Designing a minibinder against a Clostridium 4'-phosphopantetheinyl transferase

A tryptophan marks the centre of this site on the target, a 4'-phosphopantetheinyl transferase family protein from Clostridium sp. Hydrophobic and acidic residues surround it, with arginines and lysines beyond.

Target sequence: MGKDLGITRLYFMKVNSIEERFNHWYNSVSDYRRDKVMKLRVYEDRVRSLASEVVLRMGLRDVGYKFDDLTIEYSDRGKPDFTKESLHYNLSHSGDYVLCGLSKYPIGVDIEKVRSINLKIIDRFYSIDEGEYLKGFLGEDKLREFFRIWSCKESYIKYTGEGLAAPLKSFSVDLMNNTVTREEVLLNCRLHIFELDGHMASSCYIGEGVELKEIVLE

Starting binder, 69 residues: MEKIKRILDENPEGTEEIKKKIAGMTDAEELAAAVWEFLRSVDFALSSDVLLDVMEAAVELDEEAAANN

Here is the predicted structure of the unmutated complex.
Amino acid sequence: MGKDLGITRLYFMKVNSIEERFNHWYNSVSDYRRDKVMKLRVYEDRVRSLASEVVLRMGLRDVGYKFDDLTIEYSDRGKPDFTKESLHYNLSHSGDYVLCGLSKYPIGVDIEKVRSINLKIIDRFYSIDEGEYLKGFLGEDKLREFFRIWSCKESYIKYTGEGLAAPLKSFSVDLMNNTVTREEVLLNCRLHIFELDGHMASSCYIGEGVELKEIVLE
Amino acid sequence: MEKIKRILDENPEGTEEIKKKIAGMTDAEELAAAVWEFLRSVDFALSSDVLLDVMEAAVELDEEAAANN
């Protein structure tokens, strides 16, 4: 069990694996997470929130950390991290999955259940290059490519820790090269893009590469 | 107009201030301006799928405001 995080570690977990033993997992997480879960009104939201800390705990254990030995610090814009440990993490959940990324470098992850949406959002929020790319698709294919780009844009924003202070149109996701260009400058971060049963997922990372693992709870 | 109010009601995390700000608003142009300002200030408290729902509603609200002029 090593702490070599030059390779980005991605962990995903099925949300419904929490439900069978909800009270067990609820009692195993931090006070902060329990309070957050208690404030949510929709059961499915509670399960996803709880699963987010569980997948993080399991990912940390896989790379040789214990969650309870770490202290979360927040950036100026509110991005949580384990800065004292030079360890970065990011979480996302959508639909049936939660996703966690761990790295010794800044990281963003995002997962998006593909669903119906008003595609006029493309003209408003996507870069010119992204809009041109999407013109090559119709119907269900265009919807899937929309969410593929959206996942990457979210991963990038979370990677930077800036939130929407940077306009979504100010940077372009290049799905052919797995890169991001911002204000005409090619960035040194990379995209790792994958699919999980009707979900588009991605990570924005720097470093040597990515390893992806499913967490299966028992 | 009712779409955005419903989205915010169903997703309370990170939306408390915008919900208060738009309470009682009935004008689509005024409501759109408030939602766009919220979108410029949003941080890590708002989940990605809720953010996308709000952005979609904002685009539709702009269209509603334009049609009323």
């Amino acid at each position: 069990m090593g702490k070599d995080l030059g390779i980005t570690r991605l962990y995903f977990m099925k949300v419904n694996s929490i439900e069978e033993r909800f009270n067990h997992w609820y009692n195993s997480v931090s006070d902060y997470r329990r309070d957050k879960v208690m404030k949510l009104r929709v059961y499915e939201d509670r399960v996803r929130s709880l699963a987010s800390e569980v997948v993080l705990r399991m990912g940390l254990r896989d790379v040789g950390y214990k969650f309870d030995d770490l202290t979360i610090e927040y950036s100026d814009r509110g991005k949580p991290d384990f800065t004292k440990e030079s360890l970065h993490y990011n979480l996302s959940h959508s639909g049936d999955y939660v996703l966690c990324g761990l790295s010794k470098y800044p990281i963003g992850v995002d997962i998006e259940k593909v669903r119906s949406i008003n595609l006029k959002i493309i003209d408003r929020f996507y870069s010119i290059d992204e809009g041109e790319y999407l013109k090559g698709f119709l119907g269900e294919d265009k919807l899937r490519e929309f969410f593929r780009i959206w996942s990457c844009k979210e991963s990038y924003i979370k990677y930077t820790g800036e939130g929407l202070a940077a306009p979504l149109k100010s940077f372009s996701v290049d799905l052919m090269n797995n890169t991001v260009t911002r204000e005409e400058v090619l960035l040194n971060c990379r995209l790792h893009i994958f699919e999980l049963d009707g979900h588009m997922a991605s990570s924005c990372y720097i470093g040597e590469g990515v390893e992806l693992k499913e967490i299966v709870l028992e | 107009m009712e779409k955005i109010k419903r989205i915010l009601d169903e997703n309370p995390e990170g939306t408390e201030e915008i919900k208060k700000k738009i309470a009682g608003m009935t004008d689509a142009e005024e409501l759109a301006a408030a939602v766009w300002e919220f979108l410029r200030s949003v941080d890590f408290a708002l989940s990605s799928d809720v953010l996308l729902d709000v952005m979609e509603a904002a685009v539709e609200l702009d269209e509603e405001a334009a049609a009323n002029n």

The binder's fourth helix lies against that tryptophan, target Trp150. All structures and outcomes here come from computation rather than measurement. Each mutant is made from and compared with the current lead, initially the starting binder, and every change is to a binder residue.

1. What do Ser48Val and Leu52Val do in the fourth helix? Result: The mutant comes out behind in the prediction. Val52 keeps leucine's hydrophobic partners, but Val48 trades serine's hydrogen bonds to target Asp110, Glu112 and Trp150 for packing against Lys158, and the binder shifts. The missing hydroxyl is a plausible cause, though neither change is tested alone.

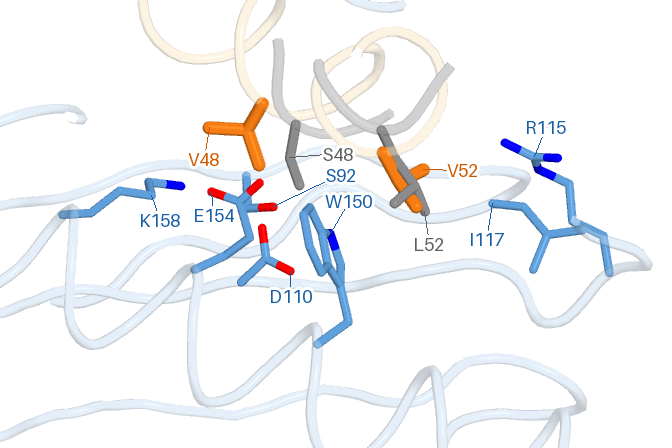
Ser48Val and Leu52Val near target Asp110, Trp150 and Lys158, with old side chains gray, new ones orange and target residues blue. The close-ups each come from a single predicted structure, whose polar contacts are dashed; the discussion ignores those that don't recur across predictions.

2. How do the loop changes Glu13Pro and Leu46Gln fare? Result: Predicted binding is about level, and the current lead stays. Pro13 gives up a salt bridge to target Lys36, while position 46 has no lasting contact either way. A new backbone hydrogen bond from binder Phe44 to target Arg77 may compensate.

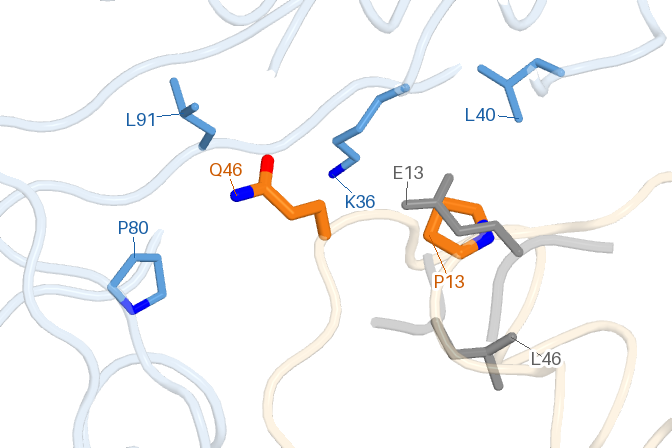
Glu13Pro and Leu46Gln with target Lys36, Leu40, Pro80 and Leu91.

3. What about Phe44Met in a loop, with Leu52Phe? Result: The pair is predicted to impair binding. Phe44 rests against target Gly78, Lys79, Lys158 and Gly161, whereas methionine only grazes Lys158. Phe52 retains leucine's partners, but the binder moves, perhaps because of the added bulk or the lost loop packing.

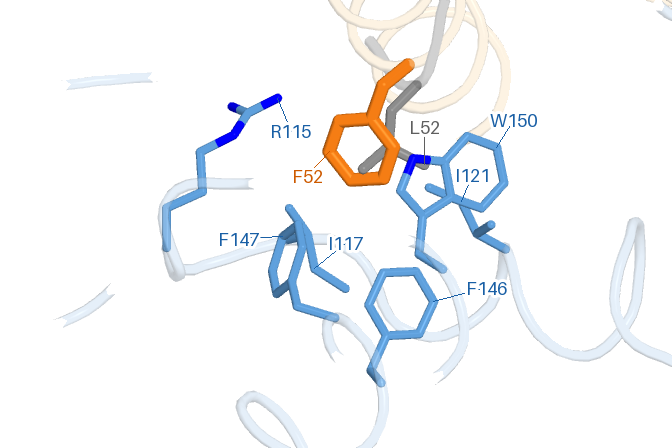
Leu52Phe beside target Ile117, Phe146, Phe147 and Trp150.

4. What follows from Glu29Asp in the third helix, with Leu46Met? Result: This mutant comes out far ahead in the prediction and becomes the current lead. Neither old residue has a stable contact. Now Asp29 forms a salt bridge with target Arg124 and touches Pro167, while Met46 lies against target Leu40. The binder repositions, and its Asp27 also pairs with target Arg124. Charge pairing and hydrophobic packing may both contribute.

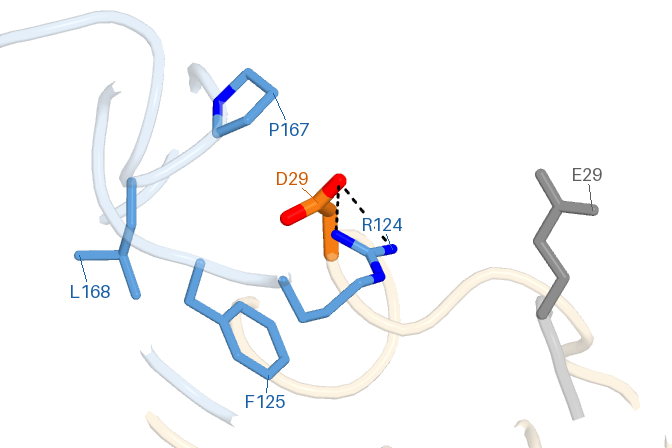
Glu29Asp near target Arg124 and Pro167, with the old binder overlaid on the new pose.

5. How does Asn11Glu in the first helix fare with Asp53Lys in the fourth? Result: Predicted binding is greatly impaired. Glu11 loses asparagine's hydrogen bonds to target Asp45 and the Arg41 backbone, and Lys53 loses the salt bridge to target Arg115. Each new charge matches that of a former partner, which suggests repulsion.

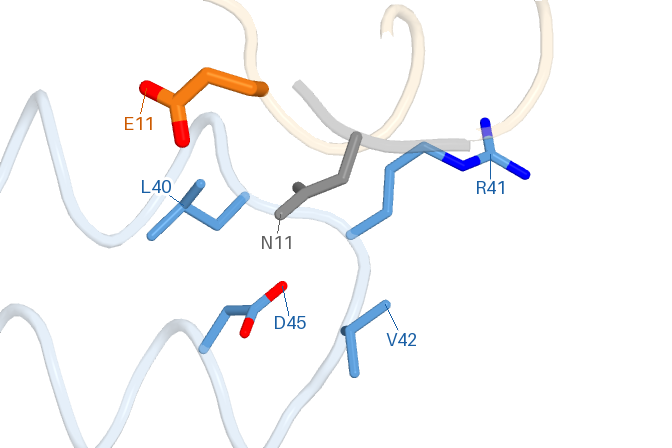
Asn11Glu with target Arg41, Val42 and Asp45.

6. What do Asn11Ala and Glu13Lys do? Result: They put the mutant far behind in the prediction. Both positions disengage. Alanine cannot reproduce asparagine's side-chain hydrogen bonds, and lysine probably sits poorly beside positive target Lys39 and Arg41, where binder Glu13 rests.

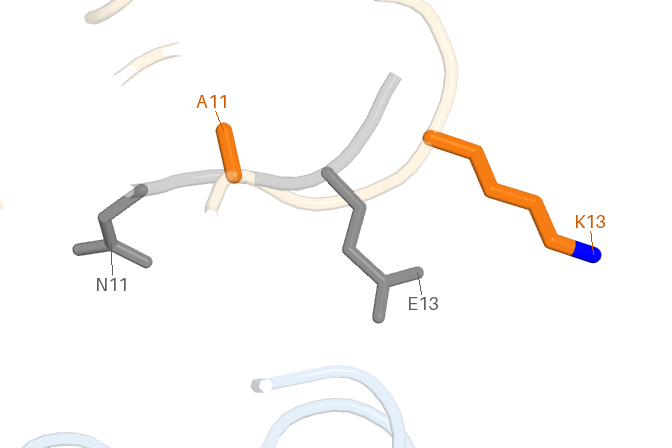
Asn11Ala and Glu13Lys, with the old binder overlaid on the new pose and no target residue near enough to draw.

7. What happens with Leu51Phe and Leu52Asn in the fourth helix? Result: A large loss of binding is predicted. Position 51 moves from target Trp150 to Leu164. Asn52 hydrogen-bonds to target Glu112 and Trp150 but leaves Ile117 and Phe147. The new polar bonds apparently cannot replace the leucines' packing.

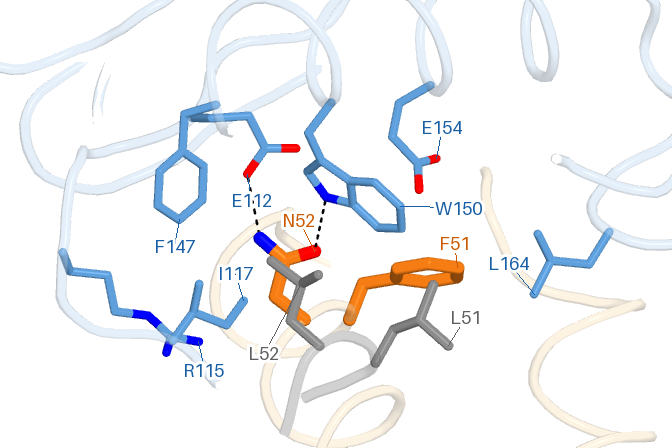
Leu51Phe and Leu52Asn among target Glu112, Phe147, Trp150 and Leu164.

8. How about the loop change Ala45Asn, with Leu52Glu? Result: The prediction places this mutant far behind. Asn45 gains a hydrogen bond to target Asn90 but loses the backbone pairing with His93. Glu52 keeps leucine's packing and pairs with target Arg115, yet carries charge into a hydrophobic patch near Glu112, which is probably costly.

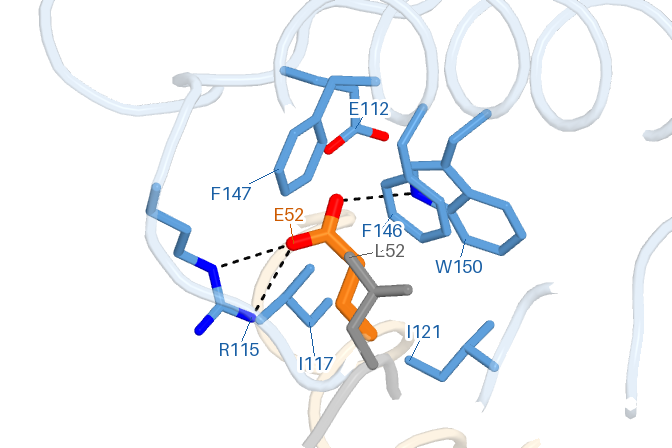
Leu52Glu with target Glu112, Arg115, Phe147 and Trp150.

9. What does the loop change Asp43Leu do alongside Ser48Val? Result: Together they are predicted to impair binding severely. Leu43 forfeits a salt bridge to target Arg33 and hydrogen bonds to Ser49 and His93. Val48 loses hydrogen bonds to target Glu112, Trp150 and Glu154. Neither hydrocarbon side chain can satisfy these polar partners.

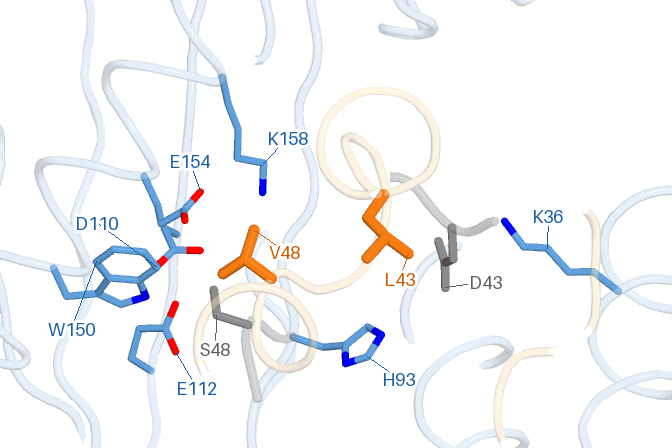
Asp43Leu and Ser48Val with target His93, Glu112, Trp150 and Glu154.

10. How do Leu51Val and Glu56Leu fare in the fourth helix? Result: They come out far behind in the prediction. The shorter Val51 no longer reaches target Trp150. Leu56 still meets target Ile117 and Ile121 but lacks glutamate's hydrogen bond to the Asn118 backbone. Either loss could matter.

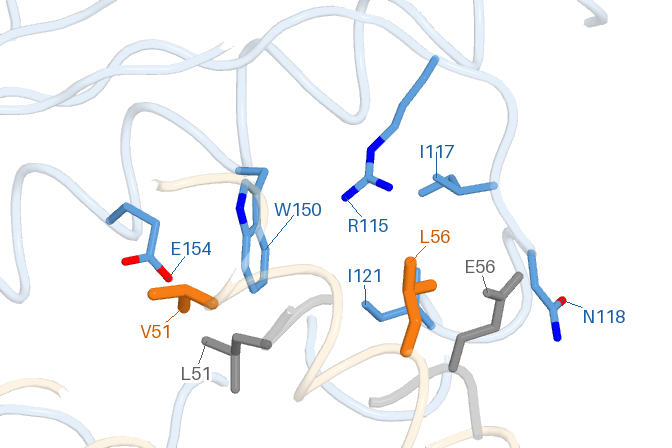
Leu51Val and Glu56Leu near target Ile117, Asn118 and Trp150.

11. What about Glu10Leu in the first helix, with Asp43Ser? Result: Binding is predicted to weaken. Position 10 only skims the target before and after. Ser43 merely brushes target Arg77, losing aspartate's links to Arg33, Ser49 and His93, so a small neutral polar group seems insufficient.

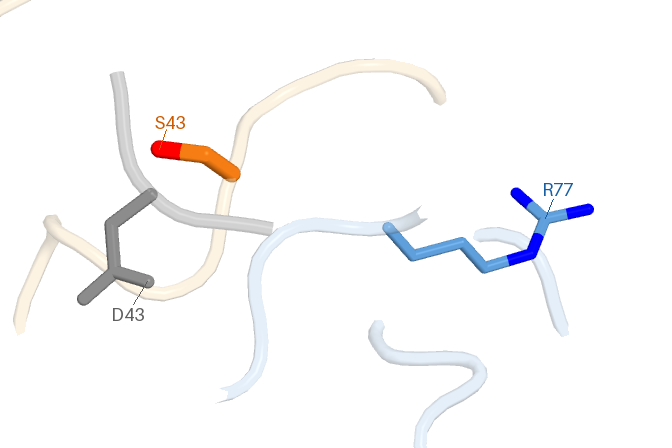
Asp43Ser near target Arg77, with the old binder overlaid on the new pose.

12. What follows from Asp29Arg and Val42Ile in the third helix? Result: The mutant falls far behind in the prediction. Arg29 replaces the salt bridge to target Arg124 with a likely repulsion, and binder Asp27 loses its bridge too. Ile42 drops a backbone hydrogen bond to target Lys36. As in mutants 5 to 11, binder Glu13 loses its backbone bond to target Lys39, so effects extend beyond the changed positions.

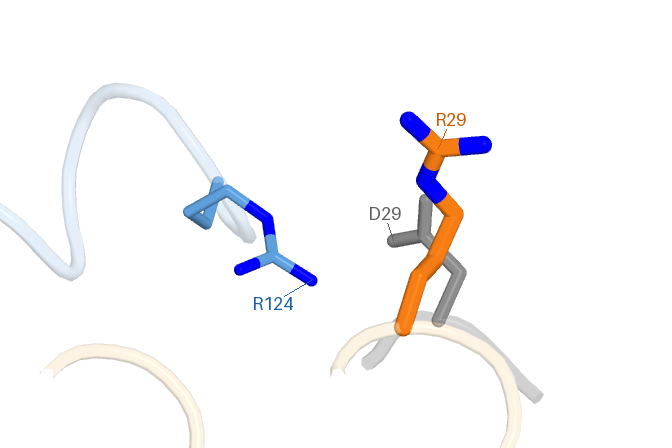
Asp29Arg beside target Arg124, with the old binder overlaid on the new pose.

13. What do Pro12Val in a loop and Asp62Glu in the fourth helix do? Result: They are predicted to improve binding, giving a new current lead. The longer Glu62 forms a salt bridge with target Arg124, which aspartate scarcely reaches. Val12, like proline, makes little contact, but binder Asn11 gains a backbone pairing and Glu13 a salt bridge, both with target Arg41. Greater reach, a freer loop or both may be responsible.

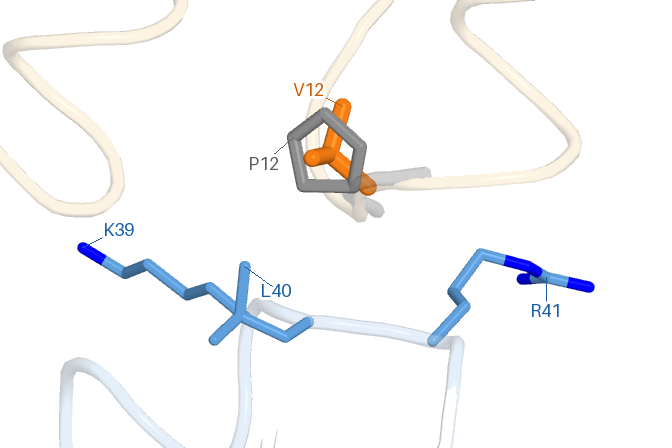
Pro12Val beside target Lys39, Leu40 and Arg41.

14. How does Ala45Lys fare with Asp49Asn in the fourth helix? Result: This pair comes out behind in the prediction. Lys45 keeps the backbone pairing with target His93 but brings positive charge near Arg33. Asn49 avoids a like-charge encounter with target Glu112, yet reduces the Arg115 salt bridge to hydrogen bonding. The overall charge match probably worsens.

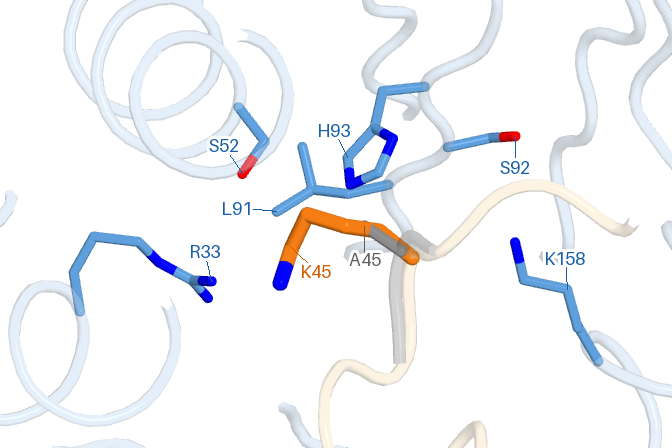
Ala45Lys with target Arg33, Ser52, Leu91 and His93.

15. What happens with Met46Asp and Glu56Arg? Result: Predicted binding drops sharply. Asp46 leaves target Leu40 for Leu91, Ser92 and His93. Arg56 loses packing against target Ile117 and the hydrogen bond to the Asn118 backbone, which plausibly needs an acceptor such as glutamate.

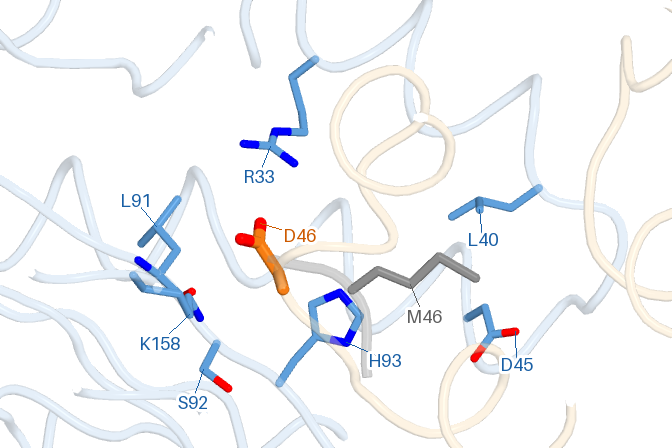
Met46Asp with target Leu40, Leu91, Ser92 and His93.

16. What does Glu37Tyr in the third helix do with Ala45Glu? Result: The prediction is essentially unchanged, and the current lead stays. Where Glu37 only grazes target Arg77, tyrosine lies against Arg77, Gly163 and Leu164 and hydrogen-bonds to nearby backbone. Glu45 adds a salt bridge to target Arg33. Hydrogen bonds to target Lys36 and Ser49 disappear elsewhere, but the contacts do not clearly explain the tie.

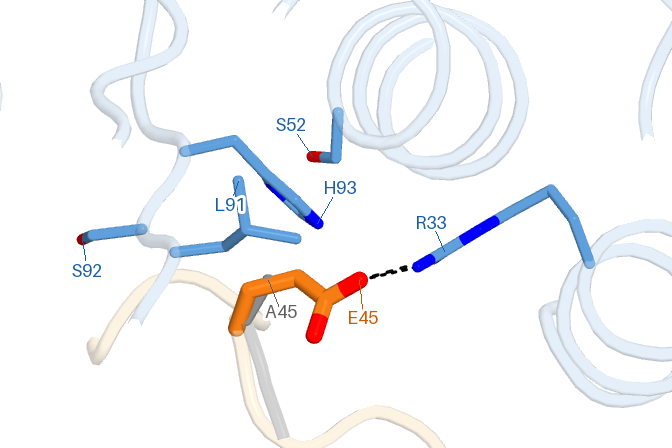
Ala45Glu with target Arg33, Ser52, Leu91 and His93.

The best design is mutant 13, which carries Pro12Val, Glu29Asp, Leu46Met and Asp62Glu. It comes out far ahead of the start in the prediction, with a confidently modelled interface.

Final sequence: MEKIKRILDENVEGTEEIKKKIAGMTDADELAAAVWEFLRSVDFAMSSDVLLDVMEAAVELEEEAAANN

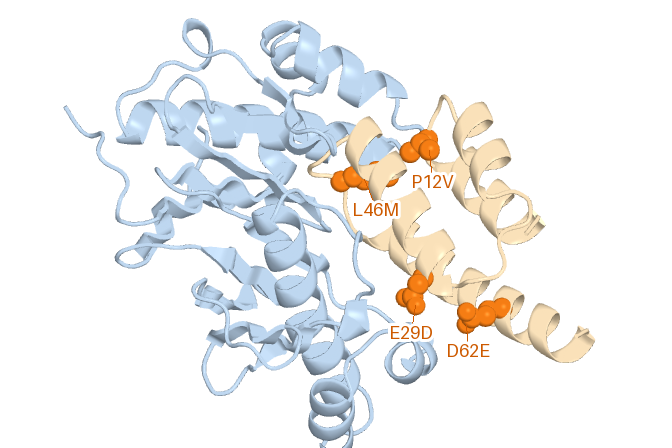
The final complex, with the target pale blue, the binder pale orange and side chains that differ from the start as orange spheres.

What does this target want? Because changes come in pairs, individual preferences are inferred. The predictions favor a hydrophobic centre, with binder Leu51, Leu52 and Met55 against target Trp150, and binder Phe44 and Met46 adding packing from the loop. They favor hydrogen-bonding side chains at binder Ser48, facing target Glu112 and Trp150, and at binder Glu56, facing the target's Asn118 backbone. Binder positions 11, 13 and 45 pair backbone to backbone with target Arg41, Lys39 and His93, respectively.

Around this centre, the predictions favor acids facing the target's arginines: binder Asp43 for Arg33, Asp49 and Asp53 for Arg115, and Asp27, Asp29 and Glu62 for Arg124. They disfavor positive charges at these sites, polar replacements for binder Leu52 and hydrophobic replacements for binder Asp43 or Ser48. Extra contacts alone do not ensure better predicted binding.